# Mutating a minibinder against an AraC family regulator

The target was an AraC family transcriptional regulator from Orrella dioscoreae, or possibly one domain of it, and the starting design was a 75-residue minibinder.

Target sequence: MPLASFLAEVASQDRLASLTRTDIGEASQQAAMLDCVERRYYQTASGSYHGRFERFAVSGLSFCRESQCRSIMRLIAMPDDLVTLFLPSDRSAMRVGVRELGPGTVAFQPGASQFDVYTRDESEVTFLLVDAQRFQRAALGMDEALWAPRLAQGGLLHLRNQDFLRQVVSQALQAAPQWLSTDQNADWQDSLARATLSALLQELGAAADAQEPGGRAFLGHLHAWRMASRARDFIEASVHRRLTVMDVCLELGVSRRTLQDVFHRVLDMNPVAYLRMVRLNRARQELCNPGLPLPTVGEIAARWGFLHPSQFSVDYQRMFGELPSQTLRRSAGLPVVPPRAAAPRPADRAGAHDARGR

Starting design: GIEELVEEIKVAAKTNQLLAMVLMWELKEVIIRIKNKAKYEGEGEEEVEEVDKLKDDLIQFLKDKGLYDNFKESL

The two are predicted to dock like this:
Amino acid sequence: MPLASFLAEVASQDRLASLTRTDIGEASQQAAMLDCVERRYYQTASGSYHGRFERFAVSGLSFCRESQCRSIMRLIAMPDDLVTLFLPSDRSAMRVGVRELGPGTVAFQPGASQFDVYTRDESEVTFLLVDAQRFQRAALGMDEALWAPRLAQGGLLHLRNQDFLRQVVSQALQAAPQWLSTDQNADWQDSLARATLSALLQELGAAADAQEPGGRAFLGHLHAWRMASRARDFIEASVHRRLTVMDVCLELGVSRRTLQDVFHRVLDMNPVAYLRMVRLNRARQELCNPGLPLPTVGEIAARWGFLHPSQFSVDYQRMFGELPSQTLRRSAGLPVVPPRAAAPRPADRAGAHDARGR
Amino acid sequence: GIEELVEEIKVAAKTNQLLAMVLMWELKEVIIRIKNKAKYEGEGEEEVEEVDKLKDDLIQFLKDKGLYDNFKESL
Repeated sequence: MPLASFLAEVASQDRLASLTRTDIGEASQQAAMLDCVERRYYQTASGSYHGRFERFAVSGLSFCRESQCRSIMRLIAMPDDLVTLFLPSDRSAMRVGVRELGPGTVAFQPGASQFDVYTRDESEVTFLLVDAQRFQRAALGMDEALWAPRLAQGGLLHLRNQDFLRQVVSQALQAAPQWLSTDQNADWQDSLARATLSALLQELGAAADAQEPGGRAFLGHLHAWRMASRARDFIEASVHRRLTVMDVCLELGVSRRTLQDVFHRVLDMNPVAYLRMVRLNRARQELCNPGLPLPTVGEIAARWGFLHPSQFSVDYQRMFGELPSQTLRRSAGLPVVPPRAAAPRPADRAGAHDARGR
Repeated sequence: GIEELVEEIKVAAKTNQLLAMVLMWELKEVIIRIKNKAKYEGEGEEEVEEVDKLKDDLIQFLKDKGLYDNFKESL
């Protein structure tokens, strides 16, 4: 197929350039803003949540930036058809997998990769998403000998000039509203995407692997991280059950004291608190996006393993700053603070309930 | 070629400042590669003169259009 015919076919089927820019009040909603990548975010520190998500998508390339004001745990699975370069700010305190990020360290993740990211308080991440086939074709065309062994390798890297890539993303996000409002000329979109992909490939091709720490202290930390990761995986697979810390200990074959030491070292919280945090976040995700027919708060609490509805409401309010009933009413399109004279009624947003009588 | 890249930069500099900046980054990498070859391998020394002339032409174009200050950090 001639290149011109291929490009015309792709352009006729692709979405036009777009900009998403929004503030977000809940961690799972922030994860959902990037609908092309499977992401699960858990808020890990109590308090109201404020995040921001920005994406300028053009010609199979996305220029992205996101921030949040609270500590979160991110679980990320890249689809087969996307690769990413992930550039956290130097002020963000982050761990990617087992590795604490040092200044100037970035992460590349190929298609089909899975990874976790733990961040403290405030963080900001600049990132690029690229169609994996386009990335592969350009990389192999640039230097097959260099790229053939590298295409499936993710890892932590030092780029020669990561500040340039941050600047490109920042400037693209800043300029996108004007470009989209004044001219829909596809030529600048394709040219920008092509030039940016070329710059990305040159930086990745020249990149050095971030130096791995070694020695007995790191090996001990790696062992703790692996154990915490196994515990996390078991909890994720079992979150809908009445799971106890003892169940986690039995599954992993460790004492409660060992599990507690591991969780404090890796996650900065004890296992009881971690399990509660996961359940509260899963319940909040369902409260924010309930199915049909509209469930009660009690049904949601029970589904996520809470035995005592009043204690669930107390724990939920402490963690998120509102009652679970307030969250559910907002998502169903009902008044969050009901007027004394009019008891709220009924509605689910998605078809069983209308916008008002829902 | 490098001549085509320089012409692409000239067009972009008038209409799309970010595209011009990214293309100038590509030009800078090409120039570094050519100069390193000449300095450390003794190859392509006449290419060094050609790319210096093209870079000077680009700089003069940007000055003539009042755009040089926008891009001098990229050059």

All structures and binding changes described here were computed, and none was measured in a laboratory.

The binder lay with its second helix against a mostly helical surface of the target. Its L18 nestled among target residues V168, Q171, A172, W179 and L192, while N16, in the preceding binder loop, also touched W179. Binder residues L19, M21, V22, L23 and W25 extended this largely hydrophobic face. Farther along, binder E29 formed a salt bridge with target R160 but also sat near the like charge of target E203.

Each step mutated the working design, meaning the best one so far.

## Step 1: N16S+E29Q

According to the prediction, the N16S+E29Q variant bound the target worse than the starting design. It could not be placed reliably, so its new contacts were unknown. Serine offered less surface to target W179, and glutamine gave up the charge that had paired with target R160. Either loss may have mattered, and the starting design was kept.

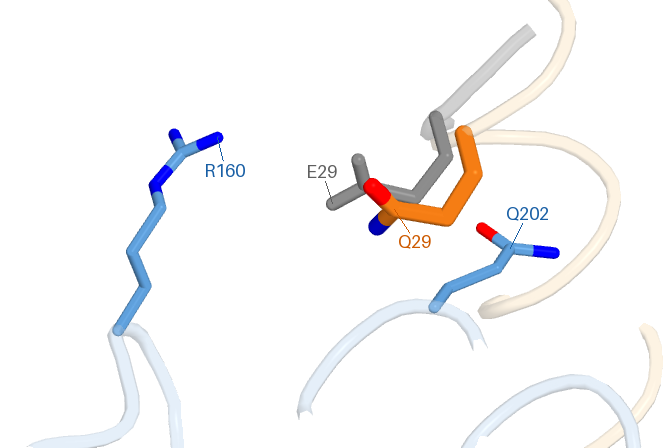
Binder mutation E29Q near target R160 and Q202, with the old side chain in gray, the new one in orange and target residues in blue. Here and below, any dashes link polar atoms that lie close in one sampled model; the text goes by what most predictions agree on, which may be fewer bonds.

## Step 2: N16S+E29N

In the model, the N16S+E29N mutant looked like a large step backward, and no dependable complex emerged. Asparagine is neutral like glutamine but one carbon shorter. Since both steps shared N16S, the deeper drop suggested that asparagine suited this spot near target R160 less well, although no new contacts were available to show why.

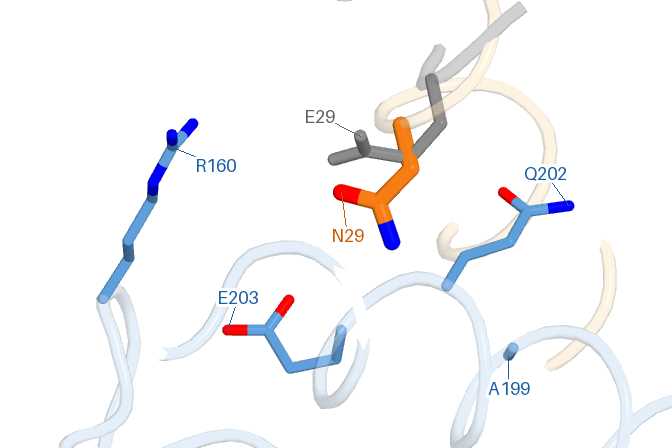
Binder mutation E29N with target R160, A199, Q202 and E203.

## Step 3: L19M+V22L

After L19M+V22L, the binder was predicted to hold the target far more loosely than the working design did. Binder L19 had rested on target S191 and L192, and binder V22 on target V168 and A195, but the variant's placement was uncertain. Both replacements were hydrophobic, so shape probably mattered: methionine is more flexible than leucine, and leucine needs more room than valine.

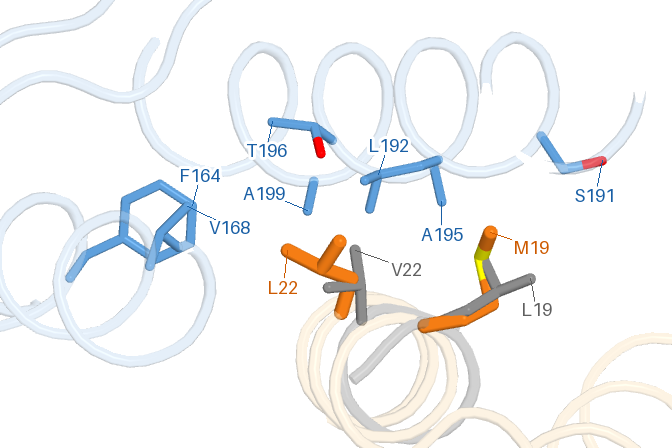
Binder mutations L19M and V22L among target residues including V168, S191, L192 and A195.

## Step 4: L18R+L23D

The prediction had the L18R+L23D variant binding far worse than the working design, with no trustworthy arrangement on the target. Binder L18 had occupied a largely nonpolar pocket, and binder L23 had covered target A195. Burying a charge means stripping away its water, a cost that either mutation could have incurred.

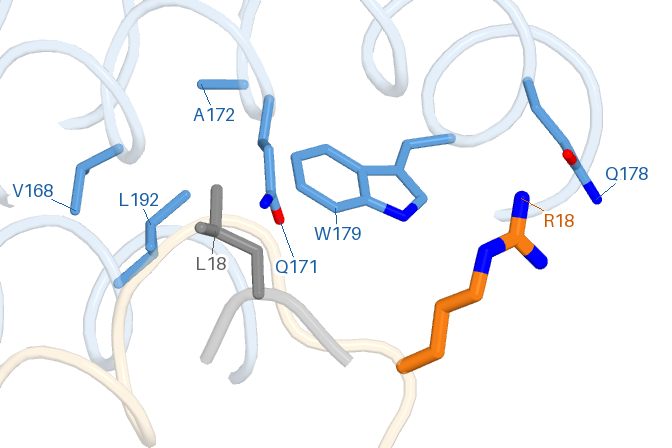
Binder mutation L18R, overlaid on the earlier design's pose, with target V168, Q171, W179 and L192.

## Step 5: L18Q+W25L

As modelled, the L18Q+W25L mutant looked like a major setback, and its binding position was unresolved. Glutamine brought a polar amide to the pocket beside target W179 and L192. Leucine was probably too small to replace binder W25 across target F164, A199, Q202 and E203. The two effects could not be separated, and the starting design remained the working design.

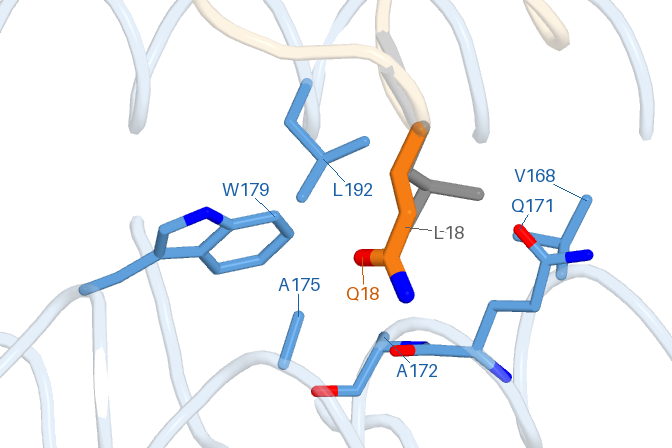
Binder mutation L18Q, placed on the earlier design's pose, near target Q171, A172, W179 and L192.

## Step 6: T15P+L18F

After T15P+L18F, the binder was expected to grip the target more tightly than the working design did. Binder F18 kept the leucine's contacts with target Q171, A172, W179 and L192, and exchanged V168 for A175. Binder T15 had lacked a steady partner, whereas P15 lay against target W188.

Elsewhere, binder E8 gained a hydrogen bond to target S191, and binder N16 and L19 reached target W188 and W179, respectively. Binder M21 lost touch with target F164, Q167 and V168. The aromatic ring may have filled the pocket better, and proline may have stiffened the loop, but neither was tested alone. Both mutations were carried forward.

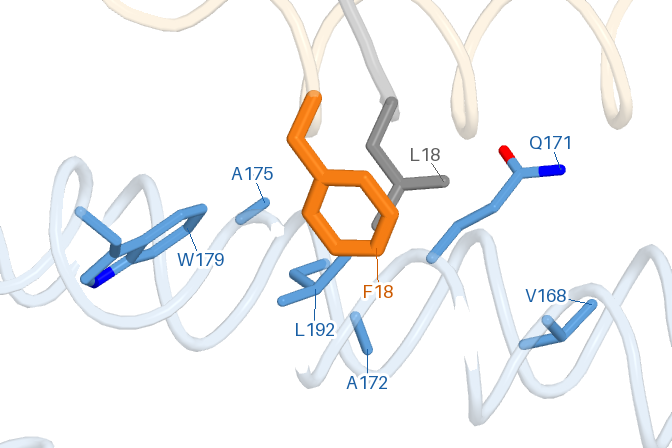
Binder mutation L18F among target V168, Q171, A172, A175, W179 and L192.

## Step 7: L19A+E26K

By the prediction, the L19A+E26K variant bound far worse than the new working design, and it found no convincing fit. Binder L19 had been touching target W179, W188, S191 and L192, a span that alanine could hardly cover. Binder E26 had formed a salt bridge with target R194, which lysine would tend to repel. Lost packing, reversed charge or both could explain the result.

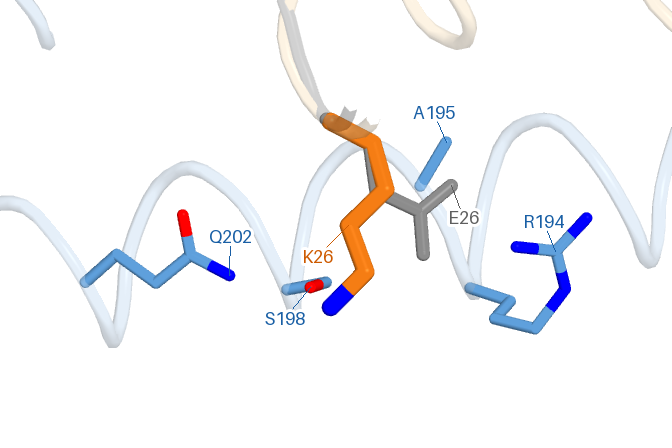
Binder mutation E26K, superimposed on the earlier design's pose, with target R194, A195, S198 and Q202.

## Step 8: E3K+V30D

The E3K+V30D mutant looked like a step backward in the calculation. Binder position 3 had no steady target contact before or after, and D30 lost the valine's faint touch on target Q202. Binder F18 also lost contact with target W179, and binder L23 with target A195, although binder E29 escaped the nearby charge of target E203. The reduced packing may explain the decline, but how the mutations caused it was unclear.

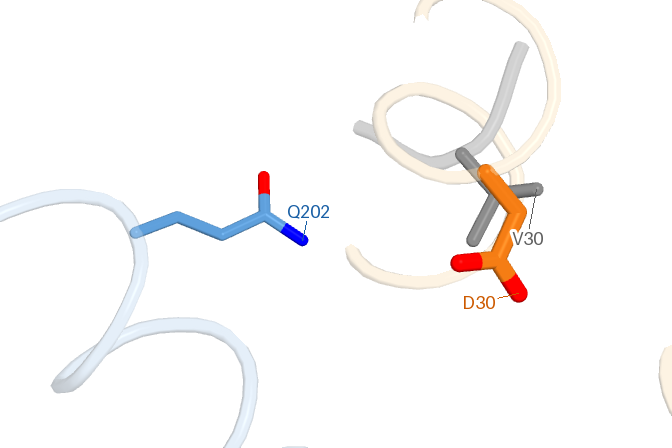
Binder mutation V30D beside target Q202.

## Step 9: F18D+L19K

After F18D+L19K, the binder's predicted hold was far looser than the working design's, and no reliable complex was obtained. Both original side chains had pressed against target W179 and L192. Replacing them with charged groups probably dismantled the hydrophobic center of the interface. The working design still carried only T15P+L18F.

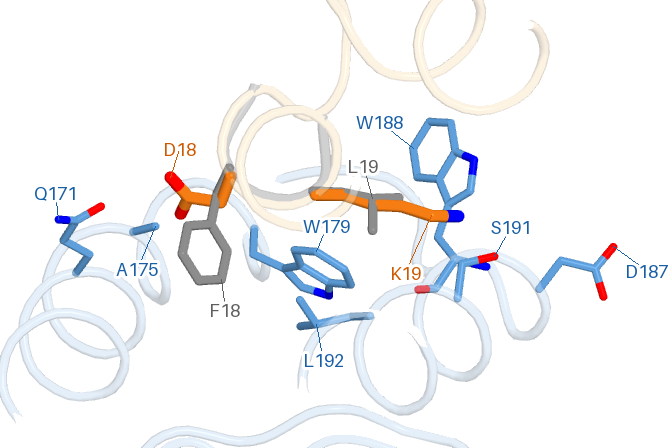
Binder mutations F18D and L19K, overlaid on the earlier design's pose, near target Q171, W179, W188 and L192.

## Step 10: E29G+I32E

According to the prediction, the E29G+I32E variant bound far better than the working design. By this stage, binder E29 no longer paired with target R160; it rested on target Q202, close to the negative E203. Glycine removed that charge and only grazed Q202. Meanwhile, binder E32 formed a salt bridge with target R160, where isoleucine had made no steady contact.

In effect, the acidic group moved about one helical turn. Relief of repulsion and the new pairing may both have helped, though their shares were unknown. Both mutations joined the working design.

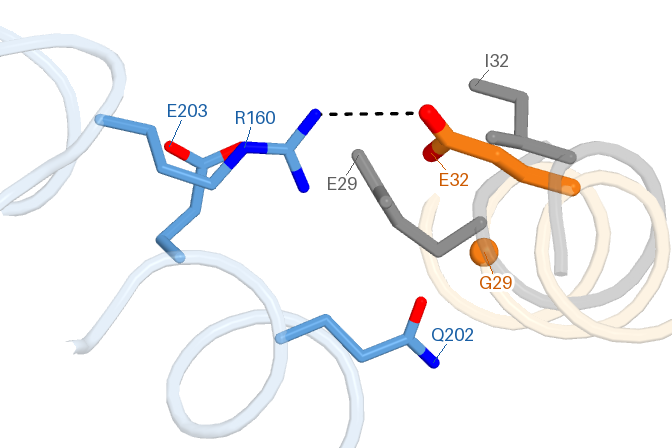
Binder mutations E29G and I32E with target R160, Q202 and E203.

## Step 11: F18Q+E26P

In the model, the F18Q+E26P mutant looked like a severe setback. The binder sat differently, and Q18 retained only target Q171 from the phenylalanine's pocket. Binder P26 lay against target F164, A199 and E203, and the glutamate's salt bridge to target R194 was gone. Proline within a helix also removes a backbone hydrogen bond, so distortion may have compounded these losses.

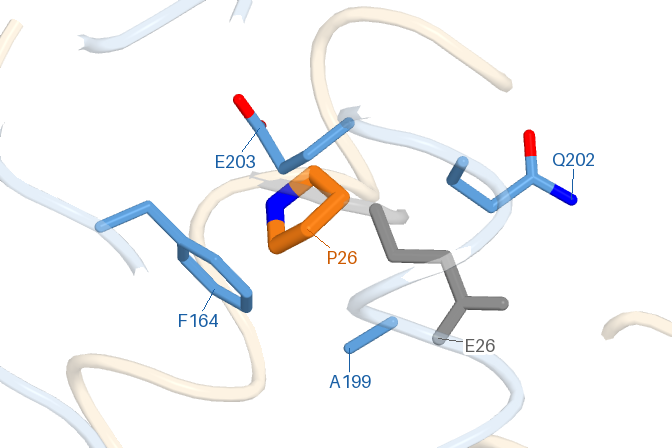
Binder mutation E26P, with the old binder laid onto the new pose, near target F164, A199, Q202 and E203.

## Step 12: L19K+G29L

After L19K+G29L, the binder was computed to hold on far more loosely than the working design, and its position became uncertain. Lysine put a charge where binder L19 had met target W179, W188 and L192, while leucine added bulk near target Q202. Every variant that replaced L19 had fared much worse, which suggested that this leucine mattered, though each also carried another mutation.

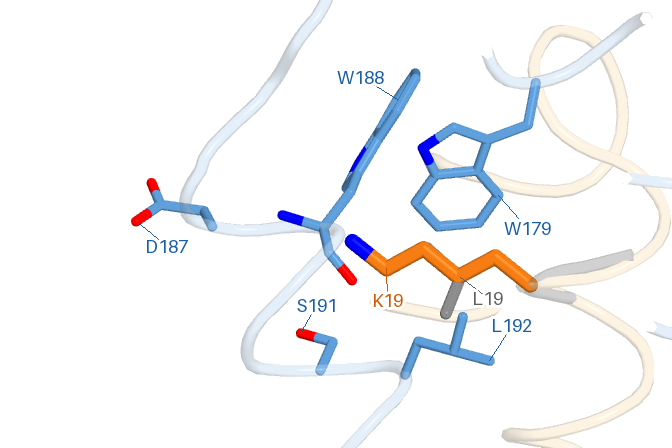
Binder mutation L19K, placed on the earlier design's pose, with target W179, D187, W188, S191 and L192.

## Step 13: F18A+E32K

The F18A+E32K variant was predicted to bind far worse than the working design, and it could not be positioned with confidence. Alanine removed the ring that had filled the pocket by target A175 and W179, and lysine reversed the charge facing target R160. Either change was a plausible cause.

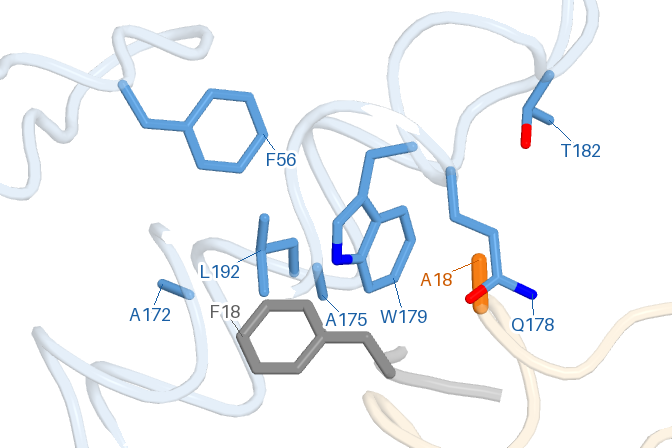
Binder mutation F18A among target residues including F56, A172, A175, W179 and L192.

## Step 14: E8H+E32R

As modelled, the E8H+E32R mutant looked like a wash. Binder E8 had made a hydrogen bond to target S191 and a salt bridge to R194, whereas H8 only brushed target W188 and S191. Binder R32 lay against the like charge of target R160, but formed a salt bridge with target E203 and a hydrogen bond to the backbone of Q202.

Binder N16 and E26 gained hydrogen bonds to target Q184 and S198, respectively, while binder L19 lost target W179. Gains and losses apparently balanced, and the working design was kept. That a positive charge was tolerated here hinted that F18A had been the larger problem in step 13, although lysine and arginine are not interchangeable.

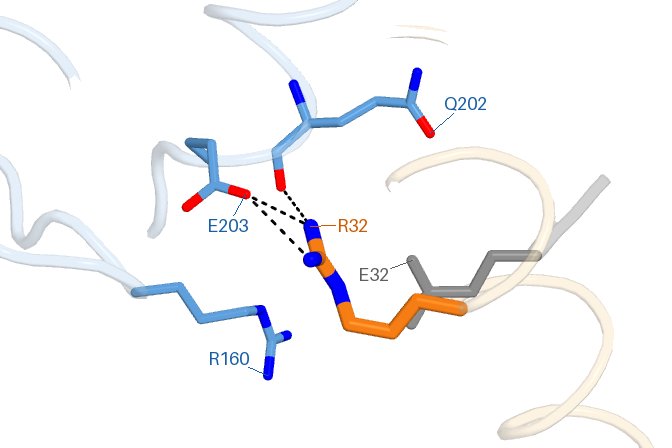
Binder mutation E32R with target R160, Q202 and E203.

## The final design and what the target wants

The best design overall carried T15P+L18F+E29G+I32E. It was predicted to bind far better than the start, with a confidently modelled interface.

Final design: GIEELVEEIKVAAKPNQFLAMVLMWELKGVIERIKNKAKYEGEGEEEVEEVDKLKDDLIQFLKDKGLYDNFKESL

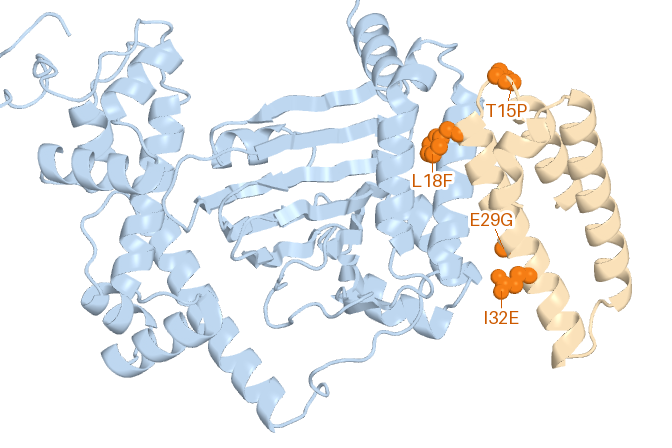
The whole final complex, with the target in pale blue, the binder in pale orange and side chains that differ from the start as orange spheres.

The predictions favored a hydrophobic center on the binder: phenylalanine at 18 in the pocket lined by target A172, A175, W179 and L192, leucine at 19 beside it, and P15 and N16 against the target's tryptophans. Binder M21, V22, L23 and W25 completed the packing face.

Around that center, they favored acidic binder residues at 8 and 26 facing target R194, together with glycine at 29 and glutamate at 32 facing target R160. Histidine at 8 with arginine at 32, reaching target E203, did about as well.

Because mutations came in pairs, preferences at single positions remained inferences. With that caution, the predictions argued against small, polar or charged residues at binder position 18, replacing L19, enlarging V22, shrinking W25, aspartate at 23 or 30, and lysine or proline at 26.